Interviewer: The target is a stress responsive protein from Bacillota: MIRHVVCFRFKESEKSALGAAKELLLSMDGKVPSAKKIAVHLDELKSARSFDLMLEVWLEDFAALEEYQRDAYHAGTVKPFMHEKGETSVSMDFTE

The starting nanobody, numbered sequentially, is: QVQLVESGGGLVQAGGSLRLSCAASGFTVSGKDLAWYRQAPGKEREWVAAILAIGDATRYADSVKGRFTISRDNAKNTVYLQMNSLKPEDTAVYYCNVDLPDESGITHFYWGQGTQVTVSA

Computed backbone of the complex, before any changes:
């Protein structure tokens, strides 16, 4: 099992959309077959180095990560929303 | 430095065709996810099409399926949007987009300046 982790920072003008982003990301559960589990958390500390939102996706292996990235719902609905609202992101992928 | 420059927009009659270009510099389009978005007056920017790194898989919004085709030319470092059977509802500024890491590993979302497409009835 691998975990795909992404932290997003939203544009200052778009931070009111963080709640909607969380719901949209969670909606991939049951719509993106390769995603075995999804967790989303909003940052509470709001320090100078903090990001705004953390996404975690559990996938069977790195081949499943490629299927996730190509998924029609992910590529056509979720990613466009995040690209429109987001300013930066960082990621980490590891075997669990 | 990363730059995206859209071109090929213009005025066209309904039923006509246009090909938009997104010329990239500062990175190679090969192996990257690139997308087209559009924004009509008074509306939020909406996604139109994407070409994915893996397998050059393509994805389209329902409103453009069967009419628009996204492609890339790695030799010219350019992504295209072929728009056929254009409708007045396709009138918008069209933007291309890519996400890329900087030298510190932080991913930024890059946008072009846009190109205007106007479809007359």
């Amino acid at each position: 099992m691998i975990r795909h982790v992404v932290c997003f920072r939203f544009k200052e003008s778009e931070k009111s959309a963080l709640g909607a982003a969380k719901e949209l990301l969670l909606s991939m559960d049951g719509k993106v077959p390769s995603a075995k589990k999804i967790a989303v958390h909003l940052d509470e500390l709001k320090s100078a180095r903090s990001f705004d939102l953390m996404l975690e996706v559990w996938l069977e292996d790195f081949a499943a990560l490629e299927e996730y990235q190509r998924d029609a719902y992910h590529a056509g609905t979720v990613k466009p929303f995040m690209h429109e609202k987001g300013e930066t992101s960082v990621s980490m992928d590891f075997t669990e | 430095q990363v730059q995206l420059v859209e071109s090929g927009g213009g005025l066209v009659q309904a039923g006509g065709s246009l090909r938009l270009s997104c010329a990239a510099s500062g990175f190679t389009v090969s192996g990257k996810d690139l997308a087209w978005y559009r924004q009509a007056p008074g509306k939020e920017r909406e996604w139109v099409a994407a070409i994915l790194a893996i397998g050059d898989a393509t994805r389209y919004a329902d409103s453009v399926k069967g009419r628009f085709t996204i492609s890339r030319d790695n030799a010219k470092n350019t992504v295209y949007l072929q728009m056929n059977s254009l409708k007045p509802e396709d009138t918008a500024v069209y933007y291309c987009n890519v996400d890329l890491p900087d030298e510190s590993g932080i991913t930024h979302f890059y946008w072009g300046q846009g190109t205007q497409v106007t479809v007359s009835a």

Designer: Every structure and binding effect described here is a computational prediction, not a measurement.

Interviewer: What do the nanobody mutations I54V and G105R do in the first trial?

Designer: Predicted affinity rises, making this the incumbent. In CDR2, the smaller Val54 keeps isoleucine's contacts with target Glu66 and Arg70. In CDR3, Arg105 only grazes target Ser89 and Val90, much as glycine grazed Val90. The contacts don't explain the gain, and neither mutation can take sole credit.

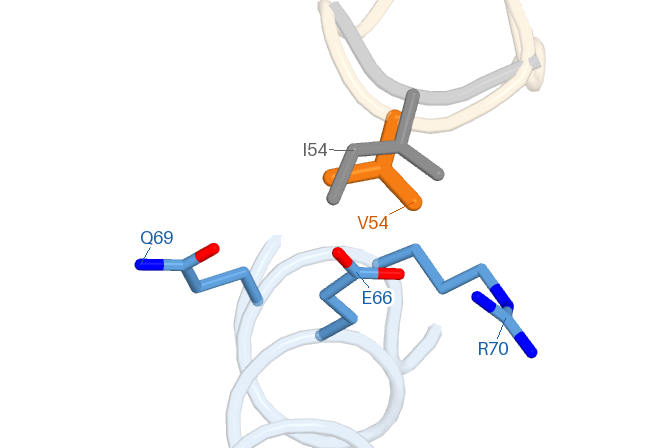
I54V beside target Glu66, Gln69 and Arg70, with the old side chain gray, the new one orange and target residues blue. Only one of the repeated predictions is pictured each time, with dashes for its possible hydrogen bonds; only those that persist from model to model count as bonds in the text.

Interviewer: How about D99W with F109L, both in CDR3?

Designer: Predicted affinity falls sharply, and no reliable pose emerges. The incumbent's Asp99 forms a salt bridge with target Lys79, while its Phe109 nestles against target Phe8, His83, Gly86, Glu87 and Thr88. Losing either the charge or the broad ring could be responsible.

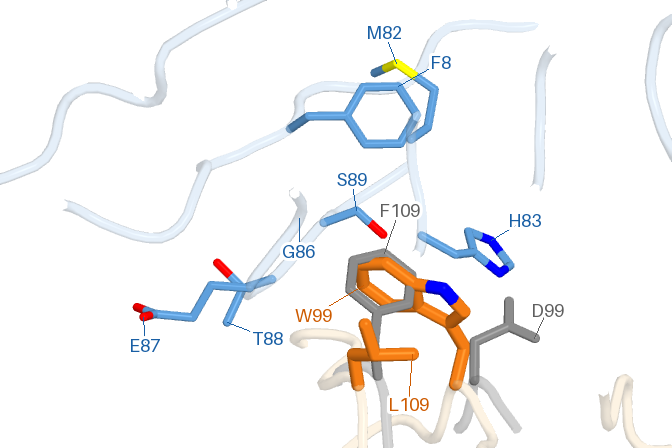
F109L and D99W, with target Phe8, His83 and Gly86 through Ser89.

Interviewer: And V54W with H108S?

Designer: There is a large fall in predicted affinity, with the binding mode uncertain. Tryptophan may be too bulky for valine's place against target Glu66 and Arg70, or serine too small to replace histidine against target Thr88.

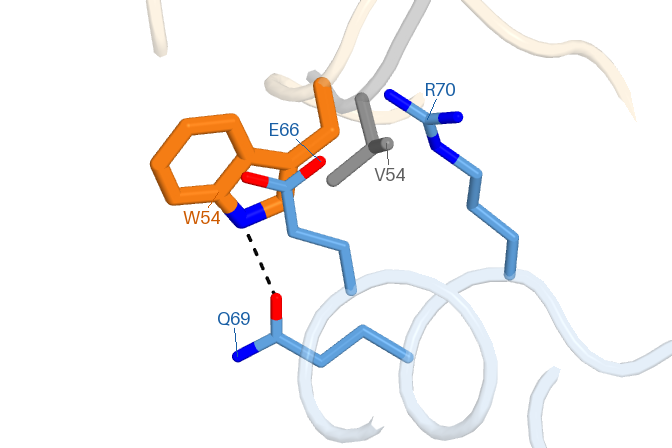
V54W near target Glu66, Gln69 and Arg70.

Interviewer: What does T107I do alone?

Designer: Predicted affinity falls. This CDR3 position makes a backbone hydrogen bond with Ser89 in a target strand. Isoleucine keeps that bond and adds packing there, so the local contacts don't account for the loss. Elsewhere, binder Trp111 leaves target His83.

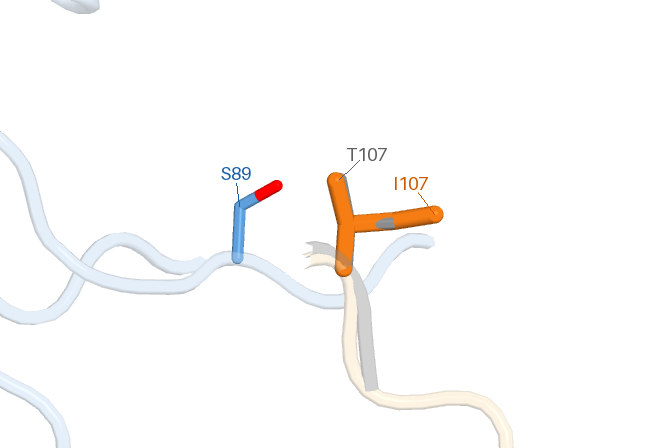
T107I beside target Ser89.

Interviewer: And T107L?

Designer: Here predicted affinity falls steeply. Leucine also keeps the backbone bond and touches target Ser89, but binder framework Arg45 loses its salt bridge with target Glu84. Threonine may suit this spot because it is both polar and beta-branched, a shape that favors strands. Isoleucine keeps only the branching, and leucine neither.

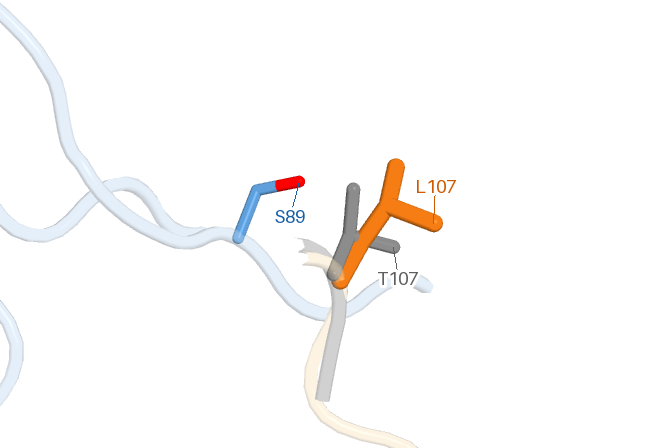
T107L beside target Ser89.

Interviewer: What about T107R with H108Y?

Designer: Predicted affinity falls far below the incumbent's, without a dependable pose. Two larger side chains may disturb the stretch of CDR3 lying along target Thr88 and Ser89, though their effects can't be separated.

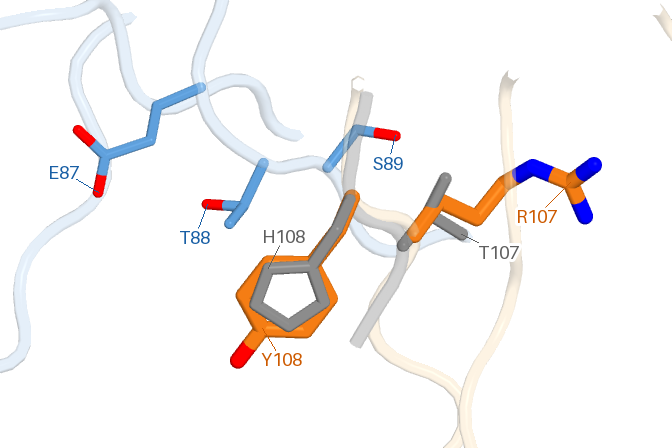
T107R and H108Y, with target Glu87, Thr88 and Ser89.

Interviewer: Suppose I106Y accompanies T107L?

Designer: The fall in predicted affinity is large, and the pose is unresolved. The incumbent's Ile106 rests against target Thr88 and Val90, where tyrosine might be too big. But T107L is costly alone, so this says little about tyrosine.

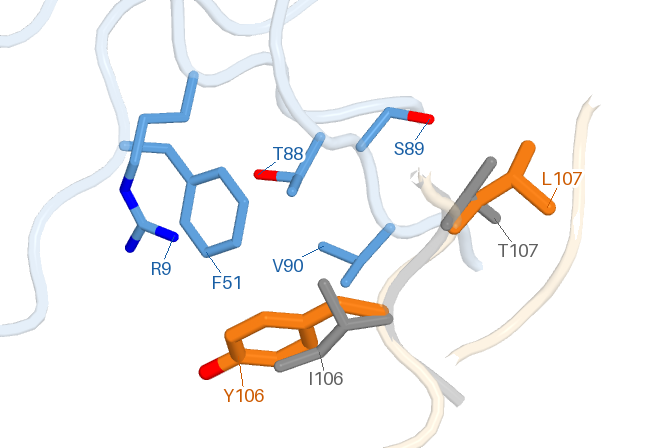
I106Y and T107L, with target Arg9, Phe51, Thr88, Ser89 and Val90.

Interviewer: What happens with L52E in CDR2?

Designer: It makes predicted affinity fall. Leucine lies against target Arg70 and Ala75, and glutamate trades that packing for a salt bridge with Arg70. Meanwhile, binder Asp33 and Arg45 lose their bridges to target Lys79 and Glu84. A nonpolar side chain seems to seat the binder better.

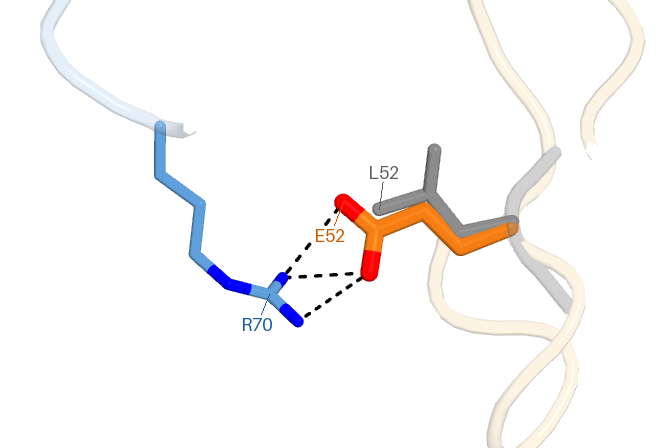
L52E near target Arg70, with the old binder overlaid on the new pose.

Interviewer: And P101V in CDR3?

Designer: Predicted affinity falls a long way. Neither residue consistently touches the target, yet binder Arg45 loses its salt bridge and binder Leu52 slips off target Arg70. Proline restricts the backbone, so it may hold the loop in a useful shape.

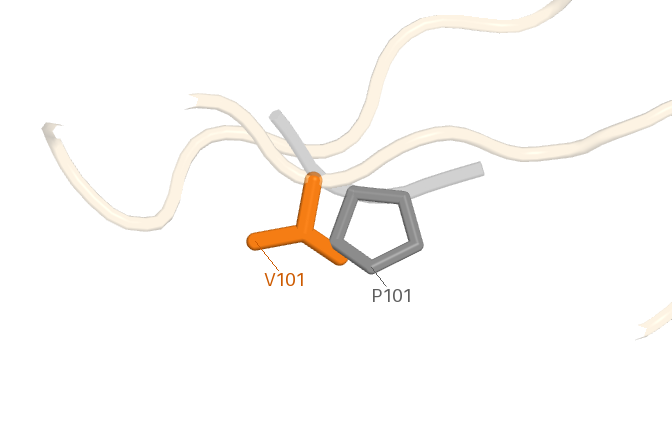
P101V, with no target residue near enough to draw.

Interviewer: How does D33N fare with L34F, in CDR1?

Designer: The pair brings a steep fall in predicted affinity. Neutral asparagine gives up Asp33's salt bridge with target Lys79, while position 34 has no lasting target contact before or after. The lost charge is a plausible cause, but it isn't isolated.

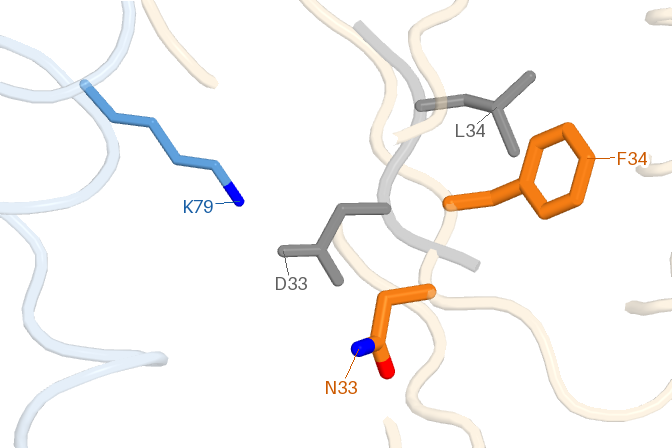
D33N and L34F, with target Lys79.

Interviewer: What about R105H with F109K?

Designer: Predicted affinity falls heavily, leaving no trustworthy pose. Binder Arg105 only brushes the target, so I suspect F109K more. It puts a flexible, charged chain where an aromatic ring fits among target Phe8, His83 and their neighbors.

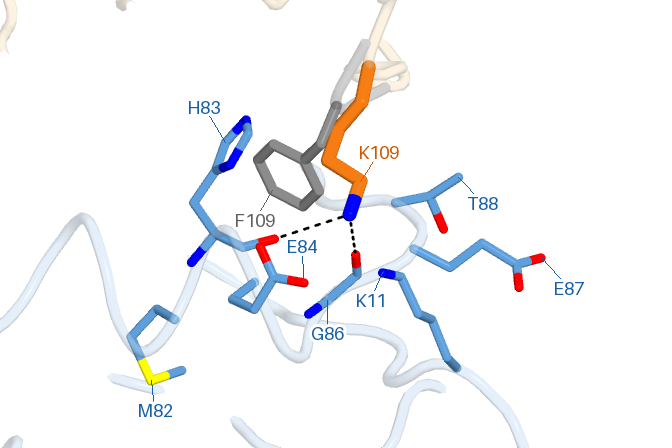
F109K, with target Lys11, His83, Glu84 and Gly86 through Thr88.

Interviewer: And D99M with R105N?

Designer: A large fall in predicted affinity follows, and the complex can't be placed with confidence. Methionine cannot replace aspartate's charge pairing with target Lys79, though losing Arg105's light touch on target Ser89 and Val90 may contribute.

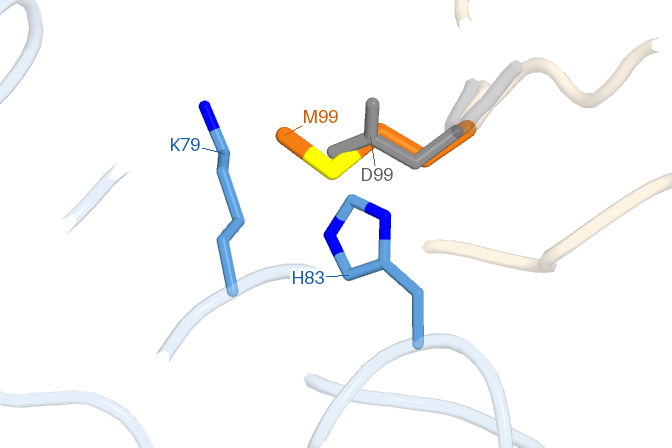
D99M beside target Lys79 and His83.

Interviewer: What if L52E is combined with I106Q?

Designer: Predicted affinity falls sharply. Binder Gln106 hydrogen-bonds to target Arg9 and Thr88 and touches Phe51 and Val90, while binder Glu52 bridges to target Arg70. But binder Asp33 loses target Lys79, and framework Trp47 leaves target Pro80. The new polar contacts apparently don't repay those losses.

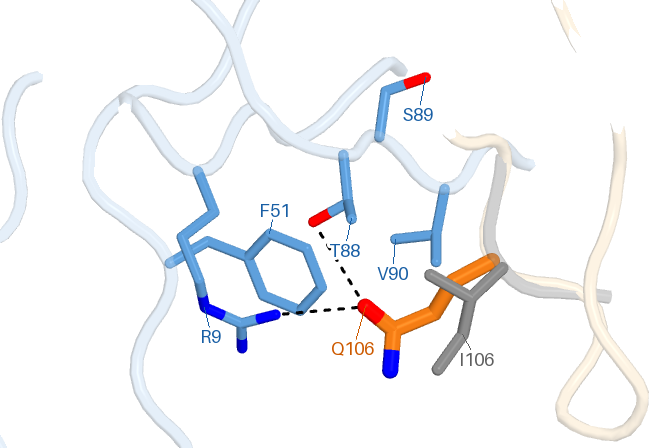
I106Q, with target Arg9, Phe51, Thr88, Ser89 and Val90.

Interviewer: How about V54K and R59D in CDR2?

Designer: Together they make predicted affinity fall greatly. Binder Lys54 gains a salt bridge with target Glu66. However, Asp59 only skims target Arg70, whereas Arg59 hydrogen-bonds to its backbone and lies against target Ala72. The Asp33 bridge goes too. Arginine's reach may matter more than the repulsion between like charges.

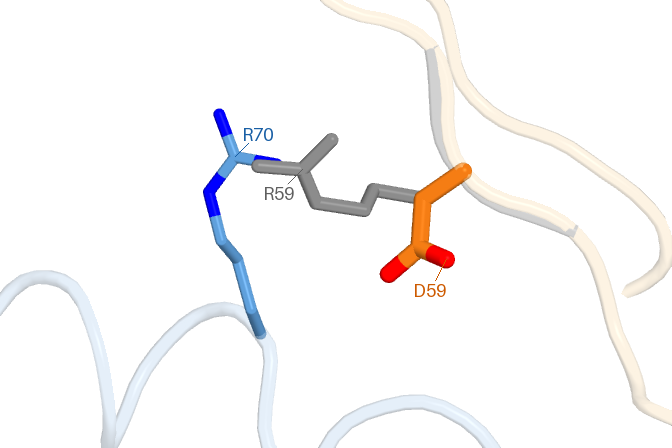
R59D near target Arg70, with the old binder overlaid on the new pose.

Interviewer: What comes of G55R with L100V?

Designer: Predicted affinity rises, and both join the incumbent. Where glycine made no lasting contact, Arg55 in CDR2 bridges to target Glu66, despite the nearby positive Arg70. Binder Trp111 also gains contact with target Glu84. The added bridge is a plausible cause, but Val100 in CDR3, which like leucine stays off the target, could help indirectly.

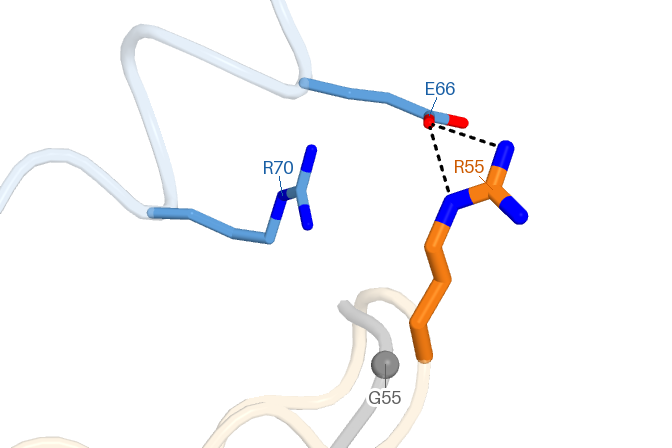
G55R beside target Glu66 and Arg70.

Interviewer: And E103R in CDR3?

Designer: Predicted affinity is essentially unchanged, so the incumbent stays. Neither side chain engages the target, which may be why reversing the charge matters little. Binder Asp99 regains its bridge to target Lys79, missing in this incumbent, without evident benefit.

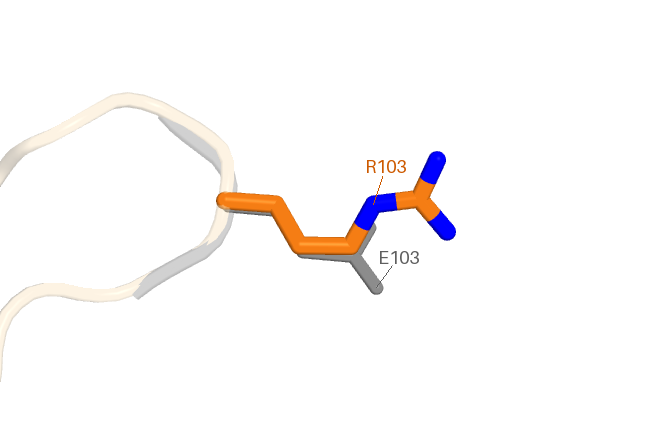
E103R, with no target residue near enough to draw.

Interviewer: What does I106F do?

Designer: Predicted affinity falls. The ring reaches target Phe51 and keeps Val90, but gives up isoleucine's contact with Thr88. A compact, branched side chain appears to fit this strand surface better.

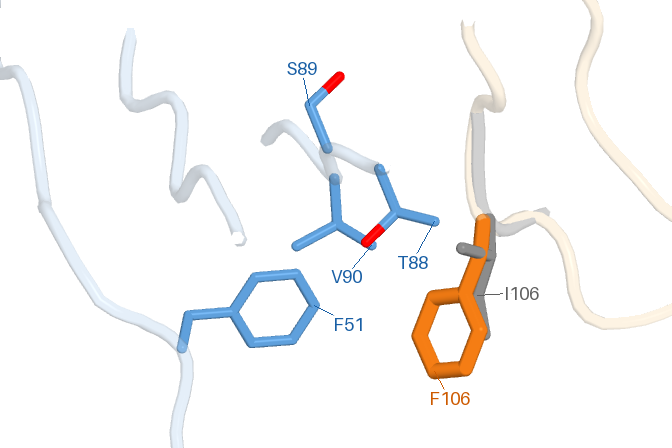
I106F, with target Phe51, Thr88, Ser89 and Val90.

Interviewer: And L34F by itself?

Designer: It gives a rise in predicted affinity and becomes the incumbent. Phe34 doesn't engage the target, so it may act through the nanobody's own packing. Binder Asp99 bridges to target Lys79 and hydrogen-bonds to His83, but it does that with I106F too, so those contacts alone don't explain the gain. The result points to D33N as the problem in the earlier pair, although the background differs.

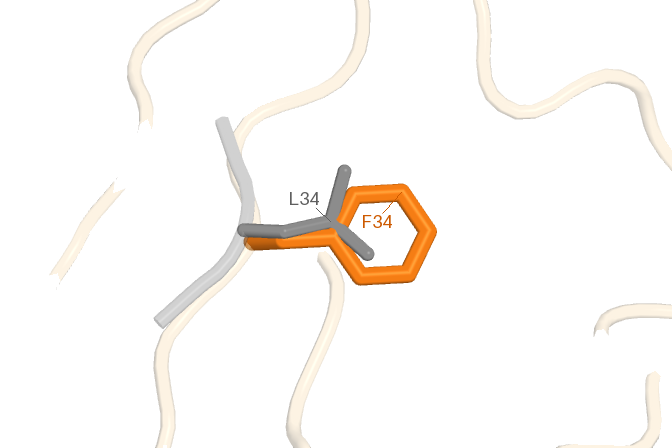
L34F, with no target residue near enough to draw.

Interviewer: What about D99S?

Designer: Predicted affinity falls. Serine, shorter and neutral, loses both the salt bridge to target Lys79 and the hydrogen bond to His83. Binder Asn97 and Trp111 lose their contacts with that histidine too, suggesting that aspartate helps organize the patch.

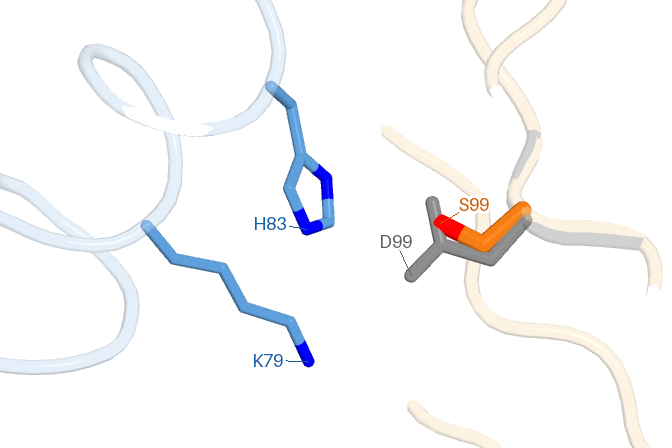
D99S beside target Lys79 and His83.

Interviewer: Which design is best overall?

Designer: The one carrying L34F, I54V, G55R, L100V and G105R. Its modelled interface is confident, and its predicted affinity is far above the starting design's.

Its sequence is: QVQLVESGGGLVQAGGSLRLSCAASGFTVSGKDFAWYRQAPGKEREWVAAILAVRDATRYADSVKGRFTISRDNAKNTVYLQMNSLKPEDTAVYYCNVDVPDESRITHFYWGQGTQVTVSA

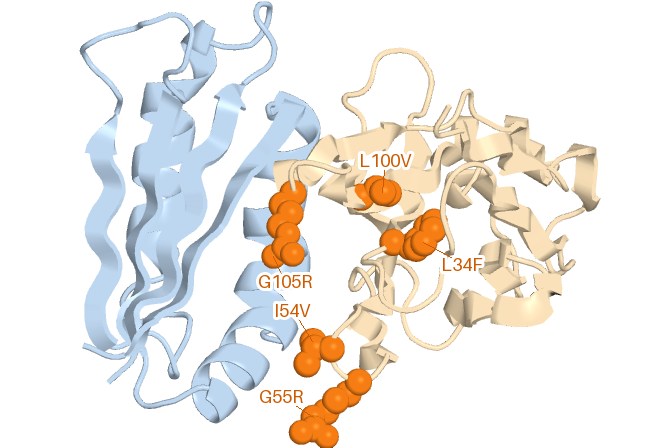
The whole final complex, with the target pale blue, the binder pale orange and side chains that differ from the start as orange spheres.

Interviewer: So what does this target want from a binder?

Designer: Along the target's helical surface, the predictions favor acidic binder residues at 33 and 99 facing Lys79, with Asp99 and Asn97 also bonding to His83. Near target Glu66 and Arg70, they favor nonpolar Leu52 and Val54 alongside the long Arg55 and Arg59, though only position 52 is changed alone. Framework Tyr37, Arg45, Trp47 and Trp111, never varied, cover the target around Pro80 and Glu84.

Along the target's strand, they favor compact Ile106 against Thr88 and Val90, and Thr107 pairing with Ser89's backbone. Binder His108 and the broad ring of Phe109 belong here too, on evidence from paired mutations. Away from the target, binder Pro101 and Phe34 seem to support the fit.

The predictions argue against neutralizing those aspartates, replacing the proline, enlarging positions 106 and 107, or gaining a salt bridge at the expense of existing packing and charge pairs.